User: The target is a bacterial Lcl C-terminal domain-containing protein, possibly just one domain of it, and the binder is a nanobody.

Target sequence: MSARFTVRKDILVLDKETGLMWQRGASSDRMMWPEGFAYVERLNQEAWGGFDDWRYPTQEELATLLTAEESRETGLYIDPVFGDQRCCWSSTEAEHHRAVYADFYYGDLYVVEQKYANYFVRAVRNA

Starting nanobody: EVQLVESGGGLVQAGGSLRLSCAASGFTFDDYGMGWYRQAPGKQRVVVASILVGSLTYYANSVKGRFTISRDNAKNTVYLQMNSLKPEDTAVYYCARSGGWRLRRVESWGQGTQVTVSS

Predicted starting complex, target first:
């Protein structure tokens, strides 16, 4: 069976279904939602992985990583090719200083107040 | 107090259409996953469709292409347009509020509205 994901340079994942390319891991530290913009800017300034067009993913883009069933190997609702970061921010903002994030342990997208949570950021680009 | 009030159920012949509505109150509507579950006689309650911030939607495979979920945040209302109805769509339909988009963990339920599809 053809794999949906192709690993490149050990740190990149090409998603053949969506044409998106992702960081395989994510940010090394969790951060508050607004800090994700600075994180992505730094990736681009440093040409991380050889690219300077990284983006803070939208809720729609993160939704493409959620699987219908949890992985038997990891217990997470994300392909085990990715790192095991549980929660990742999206760039999508909601009312009352809230933002959307993915929780791969519960396999869903949620809304939370920006100042009460620190999550990883897994940057994305058009491949 | 969270309240979810369904309406629009009824008896319809196969191939017909119905539109369900759920009026919500007691919470910040925009920030929650909203949607619909259904429970057929003798079966477990299962997800039908959901919608999160903006227009991010999810559909169970059995209803894709036939059902359309939408929300009107100004009216705190979520809708389910059901087209090309089949007898197997017969069930009590429940409005659901969840923290999450896929409605994996429902926090609040409505009382339900009966949909009966005759052959």
């Amino acid at each position: 069976m053809s794999a949906r994901f192709t690993v490149r340079k050990d740190i990149l994942v090409l998603d053949k279904e969506t044409g998106l390319m992702w960081q395989r891991g994510a940010s090394s530290d969790r951060m508050m939602w607004p800090e994700g913009f600075a994180y992505v800017e730094r990736l681009n300034q440093e040409a991380w992985g050889g690219f300077d067009d990284w983006r803070y993913p939208t809720q729609e883009e993160l939704a493409t990583l959620l699987t219908a069933e949890e992985s038997r190997e990891t217990g997470l609702y994300i392909d085990p090719v990715f790192g095991d970061q549980r929660c990742c921010w999206s760039s999508t903002e909601a009312e009352h200083h809230r933002a959307v994030y993915a929780d791969f342990y519960y396999g869903d997208l949620y809304v939370v107040e920006q100042k009460y949570a620190n999550y990883f950021v897994r940057a994305v680009r058009n491949a | 107090e969270v309240q979810l009030v369904e309406s629009g159920g009824g008896l319809v012949q196969a191939g017909g259409s119905l539109r369900l509505s759920c009026a919500a109150s007691g919470f910040t509507f925009d920030d929650y996953g909203m949607g619909w579950y259904r429970q057929a006689p003798g079966k477990q309650r299962v997800v039908v469709a959901s919608i999160l911030v903006g227009s991010l939607t999810y559909y169970a495979n059995s209803v894709k292409g036939r059902f359309t979920i939408s929300r009107d945040n100004a009216k705190n209302t979520v809708y389910l347009q059901m087209n090309s109805l089949k007898p197997e769509d017969t069930a009590v339909y429940y409005c659901a509020r969840s923290g999450g988009w896929r409605l994996r963990r429902v926090e609040s339920w409505g009382q339900g509205t009966q949909v009966t599809v005759s052959s």

What is the site like?

Advisor: It combines a target strand running from Gly107 to Val111, helical Gln59, Glu60 and Ala63, and neighbours including Tyr77, Glu95, Arg98 and Val100, so hydrophobic and charged groups are mixed. Numbering is sequential along each chain, not by an antibody scheme. All structures and binding changes here are computed, not measured.

User: Trial 1 makes V53H in the nanobody's CDR2 and R104M in CDR3. What happens?

Advisor: Computed binding goes down. In the starting binder, Val53 rests against target Val100 and hydrogen-bonds through its backbone to Gln59, while Arg104 lies against target Tyr77 and bonds to the Gly107 backbone. Methionine lacks arginine's hydrogen-bond donors, but the variant has no reliable pose, and neither change is isolated. The start remains the incumbent, meaning the best design so far.

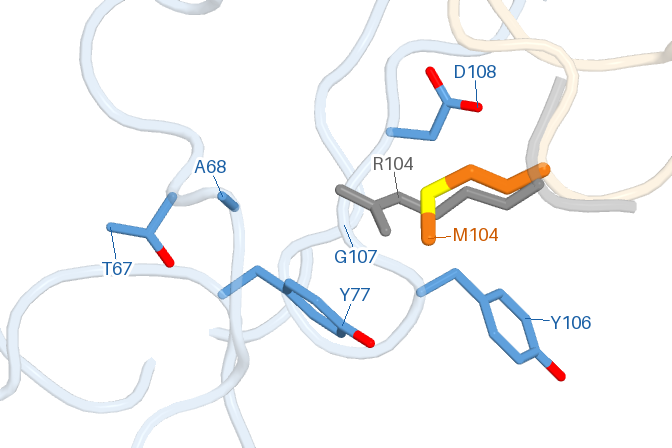
R104M near target Tyr77 and Gly107, with the old side chain gray, the new one orange and target residues blue. Each close-up shows one of several predicted models, with close polar atoms joined by dashes; the discussion ignores those that don't recur across predictions.

User: What about G99R and G100K in CDR3?

Advisor: The pair is predicted to be deleterious. Both glycines only graze the target around Leu109 and Tyr110. Long, charged side chains might crowd that strand or restrict the loop's shape, though their placement is uncertain.

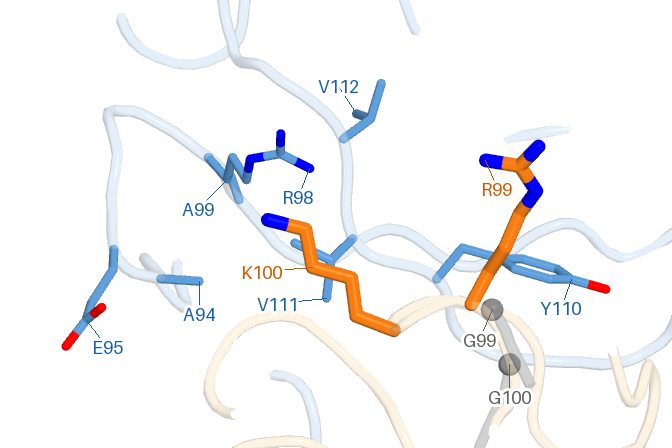
G99R and G100K laid onto the earlier design's pose, near target Arg98, Tyr110 and Val111.

User: And W101I alone, also in CDR3?

Advisor: The modelled interface deteriorates. Binder Trp101 covers target Ala63, Leu66 and Leu109, while its backbone hydrogen-bonds to Asp108 and Leu109. Isoleucine's contacts cannot be assigned, but hydrophobicity alone seems insufficient: this patch probably suits the broad indole ring.

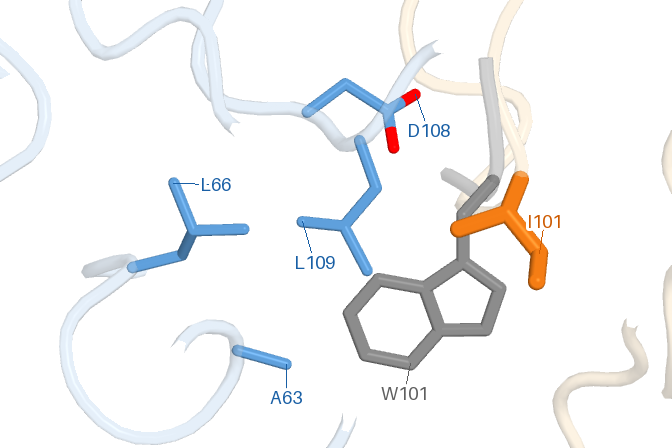
W101I among target Ala63, Leu66, Asp108 and Leu109.

User: Trial 4 puts R104Y and R105Y into CDR3. How does it fare?

Advisor: Computed binding falls. Binder Arg104 contacts target Tyr77 and Gly107, and binder Arg105 leans on target Tyr106. Arginine's flat, charged tip can pair well with aromatic rings. Tyrosines may not reproduce that, although no dependable pose shows what they do instead.

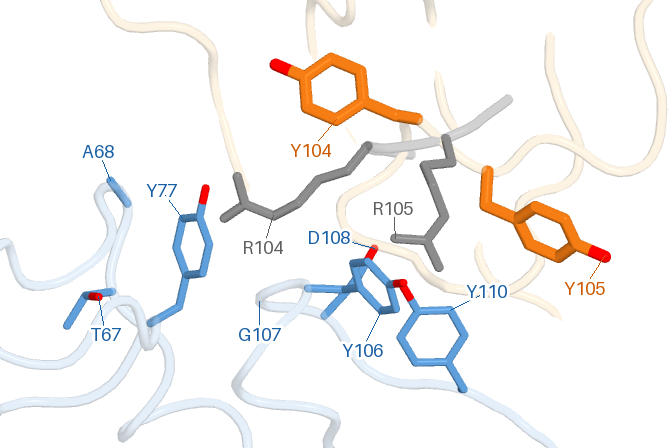
R104Y and R105Y beside target Tyr77, Tyr106 and Gly107.

User: What does R102N do in the same loop?

Advisor: It is predicted to be deleterious. Binder Arg102 lies against target Asp108 and bonds to it through the backbone. Asparagine could in principle keep that bond, so lost reach or positive charge is a plausible cause, but the new geometry is unresolved.

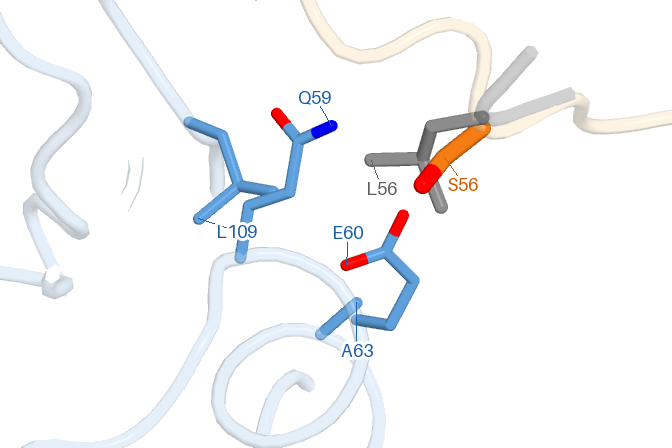
L56S, for comparison with the next change, laid onto the earlier design's pose.

User: And L56S in CDR2 with G100E in CDR3, which is trial 5 and precedes R102N against the same incumbent?

Advisor: Computed binding goes down. Binder Leu56 sits against target Gln59 and Glu60, and serine offers less surface. Glutamate at binder position 100 could also be repelled by target Asp108. Without a trustworthy pose, either explanation is tentative.

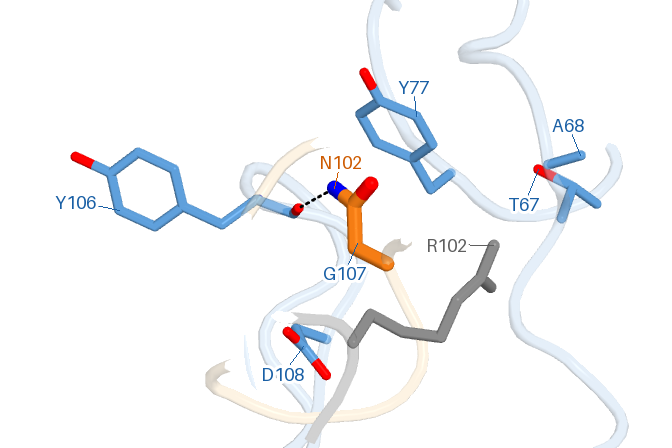
R102N, from trial 6, near target Tyr77, Gly107 and Asp108.

User: Trial 7 combines W101Y and R104S in CDR3. What is the result?

Advisor: The modelled interface deteriorates, and the variant cannot be placed reliably. Tyrosine offers a smaller ring to target Ala63, Leu66 and Leu109, while serine probably cannot reach target Tyr77 and Gly107 as arginine does. Either loss could matter.

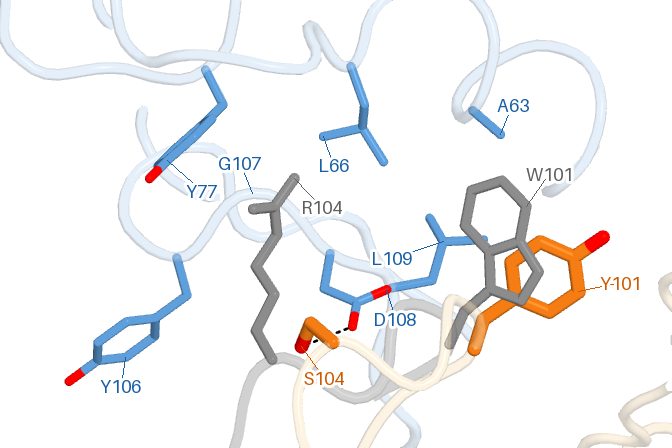
W101Y and R104S with target Ala63, Leu66, Tyr77 and Leu109.

User: What about D30G in CDR1?

Advisor: Computed binding goes up sharply. Binder Asp30 holds a negative charge close to target Glu95. Glycine removes it and only brushes target Val111, which binder Leu52 now also contacts. Relief of repulsion is the likely reason, perhaps helped by a more flexible loop. D30G is carried forward in the new incumbent.

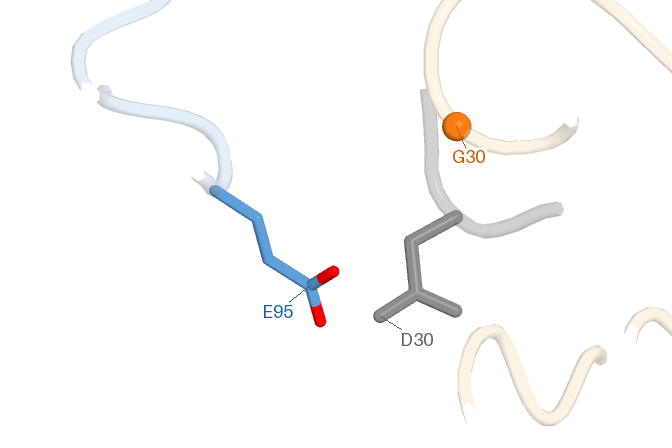
D30G beside target Glu95.

User: How does L52T in CDR2 compare with that incumbent?

Advisor: It is predicted to be strongly deleterious. Binder Leu52 nestles against target Leu109 and Val111. Threonine is shorter and partly polar, so it probably covers these hydrophobic side chains poorly, though its own contacts are unknown.

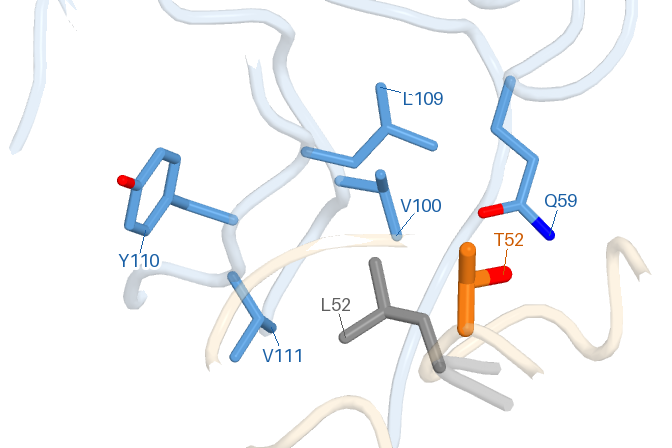
L52T facing target Val100, Leu109 and Val111.

User: Trial 10 makes G99V and W101N in CDR3. What follows?

Advisor: Computed binding drops steeply, with no credible pose. Asparagine gives up the ring that meets target Ala63 and Leu109, while valine adds bulk where glycine skims target Leu109 and Tyr110. The result agrees with the other tryptophan replacements, but the two effects cannot be separated.

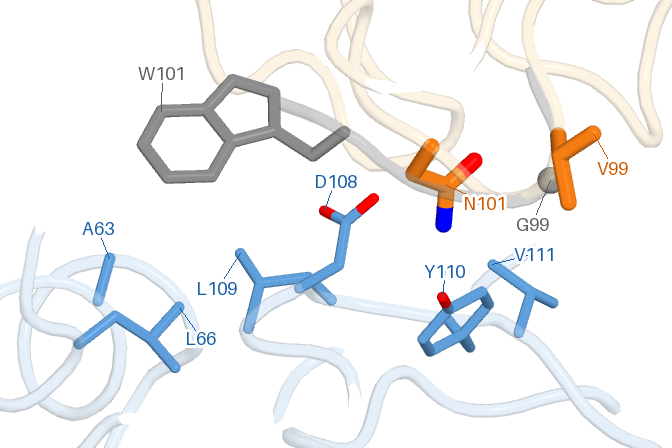
G99V and W101N near target Ala63, Leu109 and Tyr110.

User: And L52F in CDR2?

Advisor: The modelled interface improves. Phenylalanine keeps leucine's contacts with target Leu109 and Val111 and adds Val100 and Tyr110. Together with the threonine result, this suggests that the position rewards broad hydrophobic coverage. The gain comes even though binder Asp31 now lies near the like-charged target Glu95. L52F joins D30G in the incumbent.

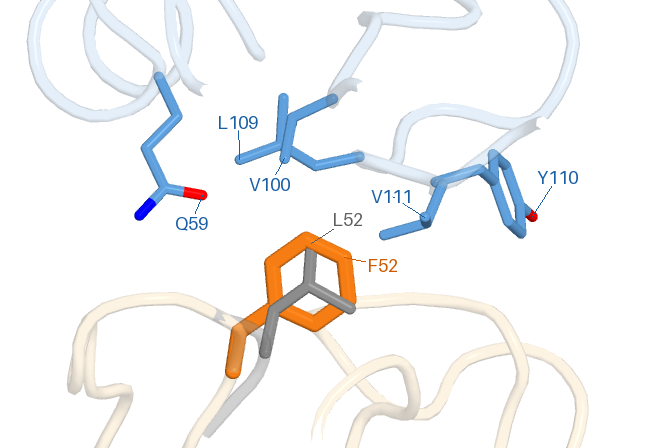
L52F with target Val100, Leu109, Tyr110 and Val111.

User: Trial 12 pairs F52L with V53L. What does that do?

Advisor: Computed binding goes down. Binder Leu52 loses the ring's contacts with target Val100 and Tyr110. Binder Leu53 touches target Ala94 and Val100, as valine does, but lacks the backbone hydrogen bond to Gln59. Binder Asp31 is no longer close to target Glu95, which evidently does not compensate. The reversal at position 52 could explain the decline, leaving the effect of V53L unclear.

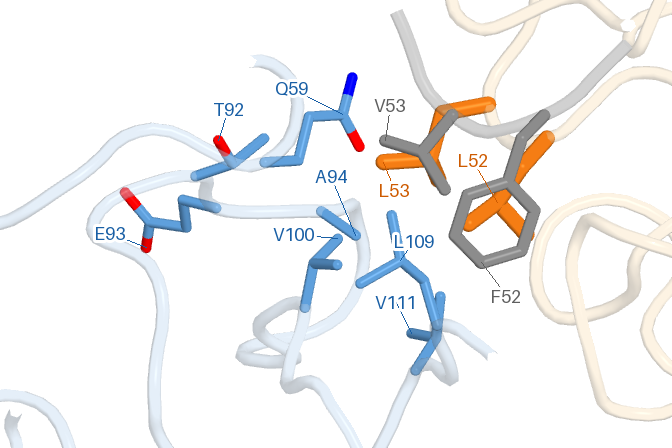
F52L and V53L near target Gln59, Ala94, Val100 and Leu109.

User: What about F29S and D31N in CDR1?

Advisor: Together they are predicted to be beneficial. Binder Asp31 forms a salt bridge with target Arg98 but sits near Glu95. Neutral asparagine gives up the bridge, settles against target Glu95 and hydrogen-bonds to its backbone. That trade plausibly explains the gain. Binder position 29 has no consistent target contact before or after, yet it could affect loop shape, so neither change gets sole credit. Both enter the incumbent.

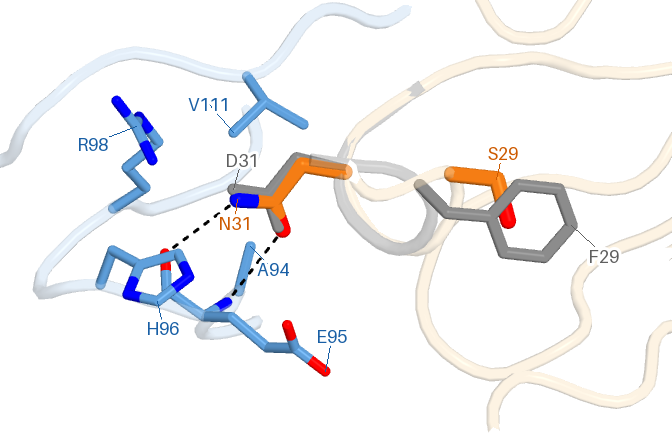
F29S and D31N with target Glu95, His96 and Arg98.

User: Trial 14 introduces L56R in CDR2 and L103R in CDR3. How does it fare?

Advisor: The modelled interface deteriorates severely. In the incumbent, Leu56 rests on target Gln59, and Leu103 makes only glancing contact with target Asp108. The arginines cannot be located with confidence, so contacts do not explain the size of the loss.

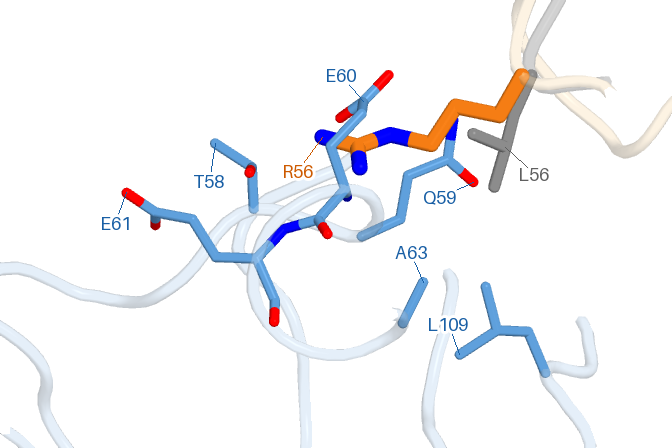
L56R laid onto the earlier design's pose, near target Gln59, Glu60 and Glu61.

User: And G99W with G100R in CDR3?

Advisor: Computed binding goes down by a large margin. The glycines lightly touch the target strand around Leu109 and Tyr110, just before binder Trp101 bonds to it. Bulky replacements may disrupt that backbone pairing, although no reliable structure confirms this.

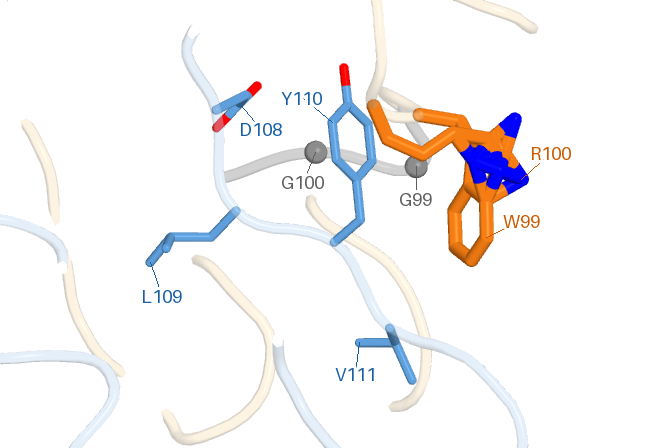
G99W and G100R laid onto the earlier design's pose, beside target Asp108 through Val111.

User: What does L56K in CDR2 do alone?

Advisor: It is predicted to be highly deleterious. Leucine's contact with target Gln59 has no clear counterpart, because the variant's pose is uncertain. Despite nearby target Glu60, positive charge brings no net benefit. Variants with serine or arginine here also lose, albeit with other changes, which suggests a preference for nonpolar packing.

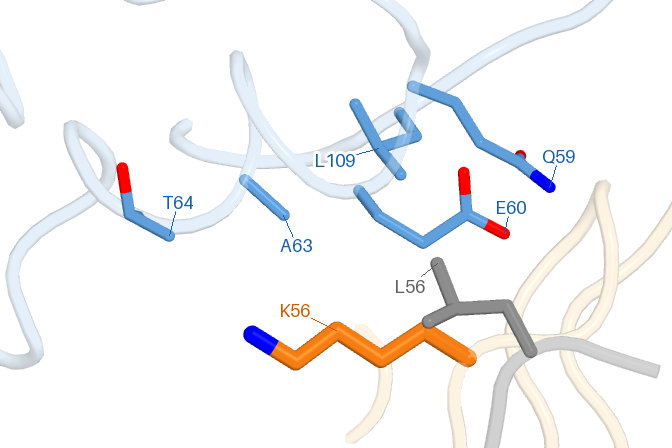
L56K near target Gln59, Glu60 and Ala63.

User: Which design is best overall?

Advisor: The incumbent from trial 13, carrying F29S, D30G, D31N and L52F. Its computed binding is far above the start's, and its interface is predicted with confidence.

Final nanobody: EVQLVESGGGLVQAGGSLRLSCAASGFTSGNYGMGWYRQAPGKQRVVVASIFVGSLTYYANSVKGRFTISRDNAKNTVYLQMNSLKPEDTAVYYCARSGGWRLRRVESWGQGTQVTVSS

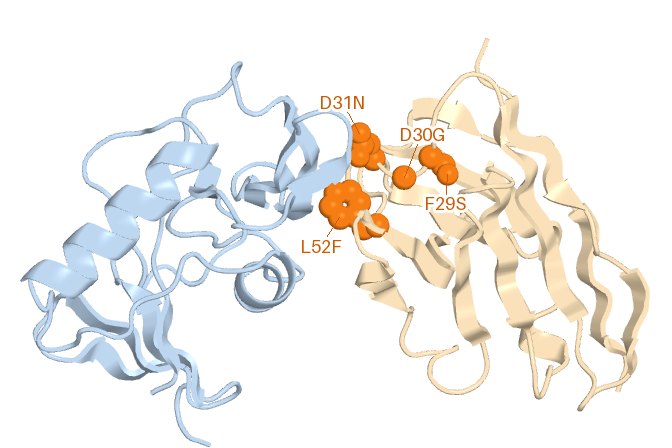
The whole final complex, with the target pale blue, the binder pale orange and side chains that differ from the start as orange spheres.

User: So what does this target want from a binder?

Advisor: The predictions favor a CDR3 that hydrogen-bonds along the target strand at Asp108 and Leu109, with Trp101 spreading a large ring over target Ala63, Leu66 and Leu109. They favor long arginines at binder positions 102, against target Asp108, and 104, against target Tyr77 and bonded to the Ala68 and Gly107 backbones.

In CDR2, they favor hydrophobic side chains: aromatic Phe52 across target Val100 and Leu109 to Val111, Val53 against target Ala94 and Val100, and Leu56 on target Gln59. In CDR1, they favor neutral residues near target Glu95, namely Gly30 and a hydrogen-bonding Asn31, the latter tested only alongside Ser29.

They disfavor negative charge near target Glu95, smaller side chains at binder positions 52 and 101, and positive charge at 56. Replacing binder Gly99, Gly100 or Arg104 also looks unfavorable, though that evidence comes only from paired changes.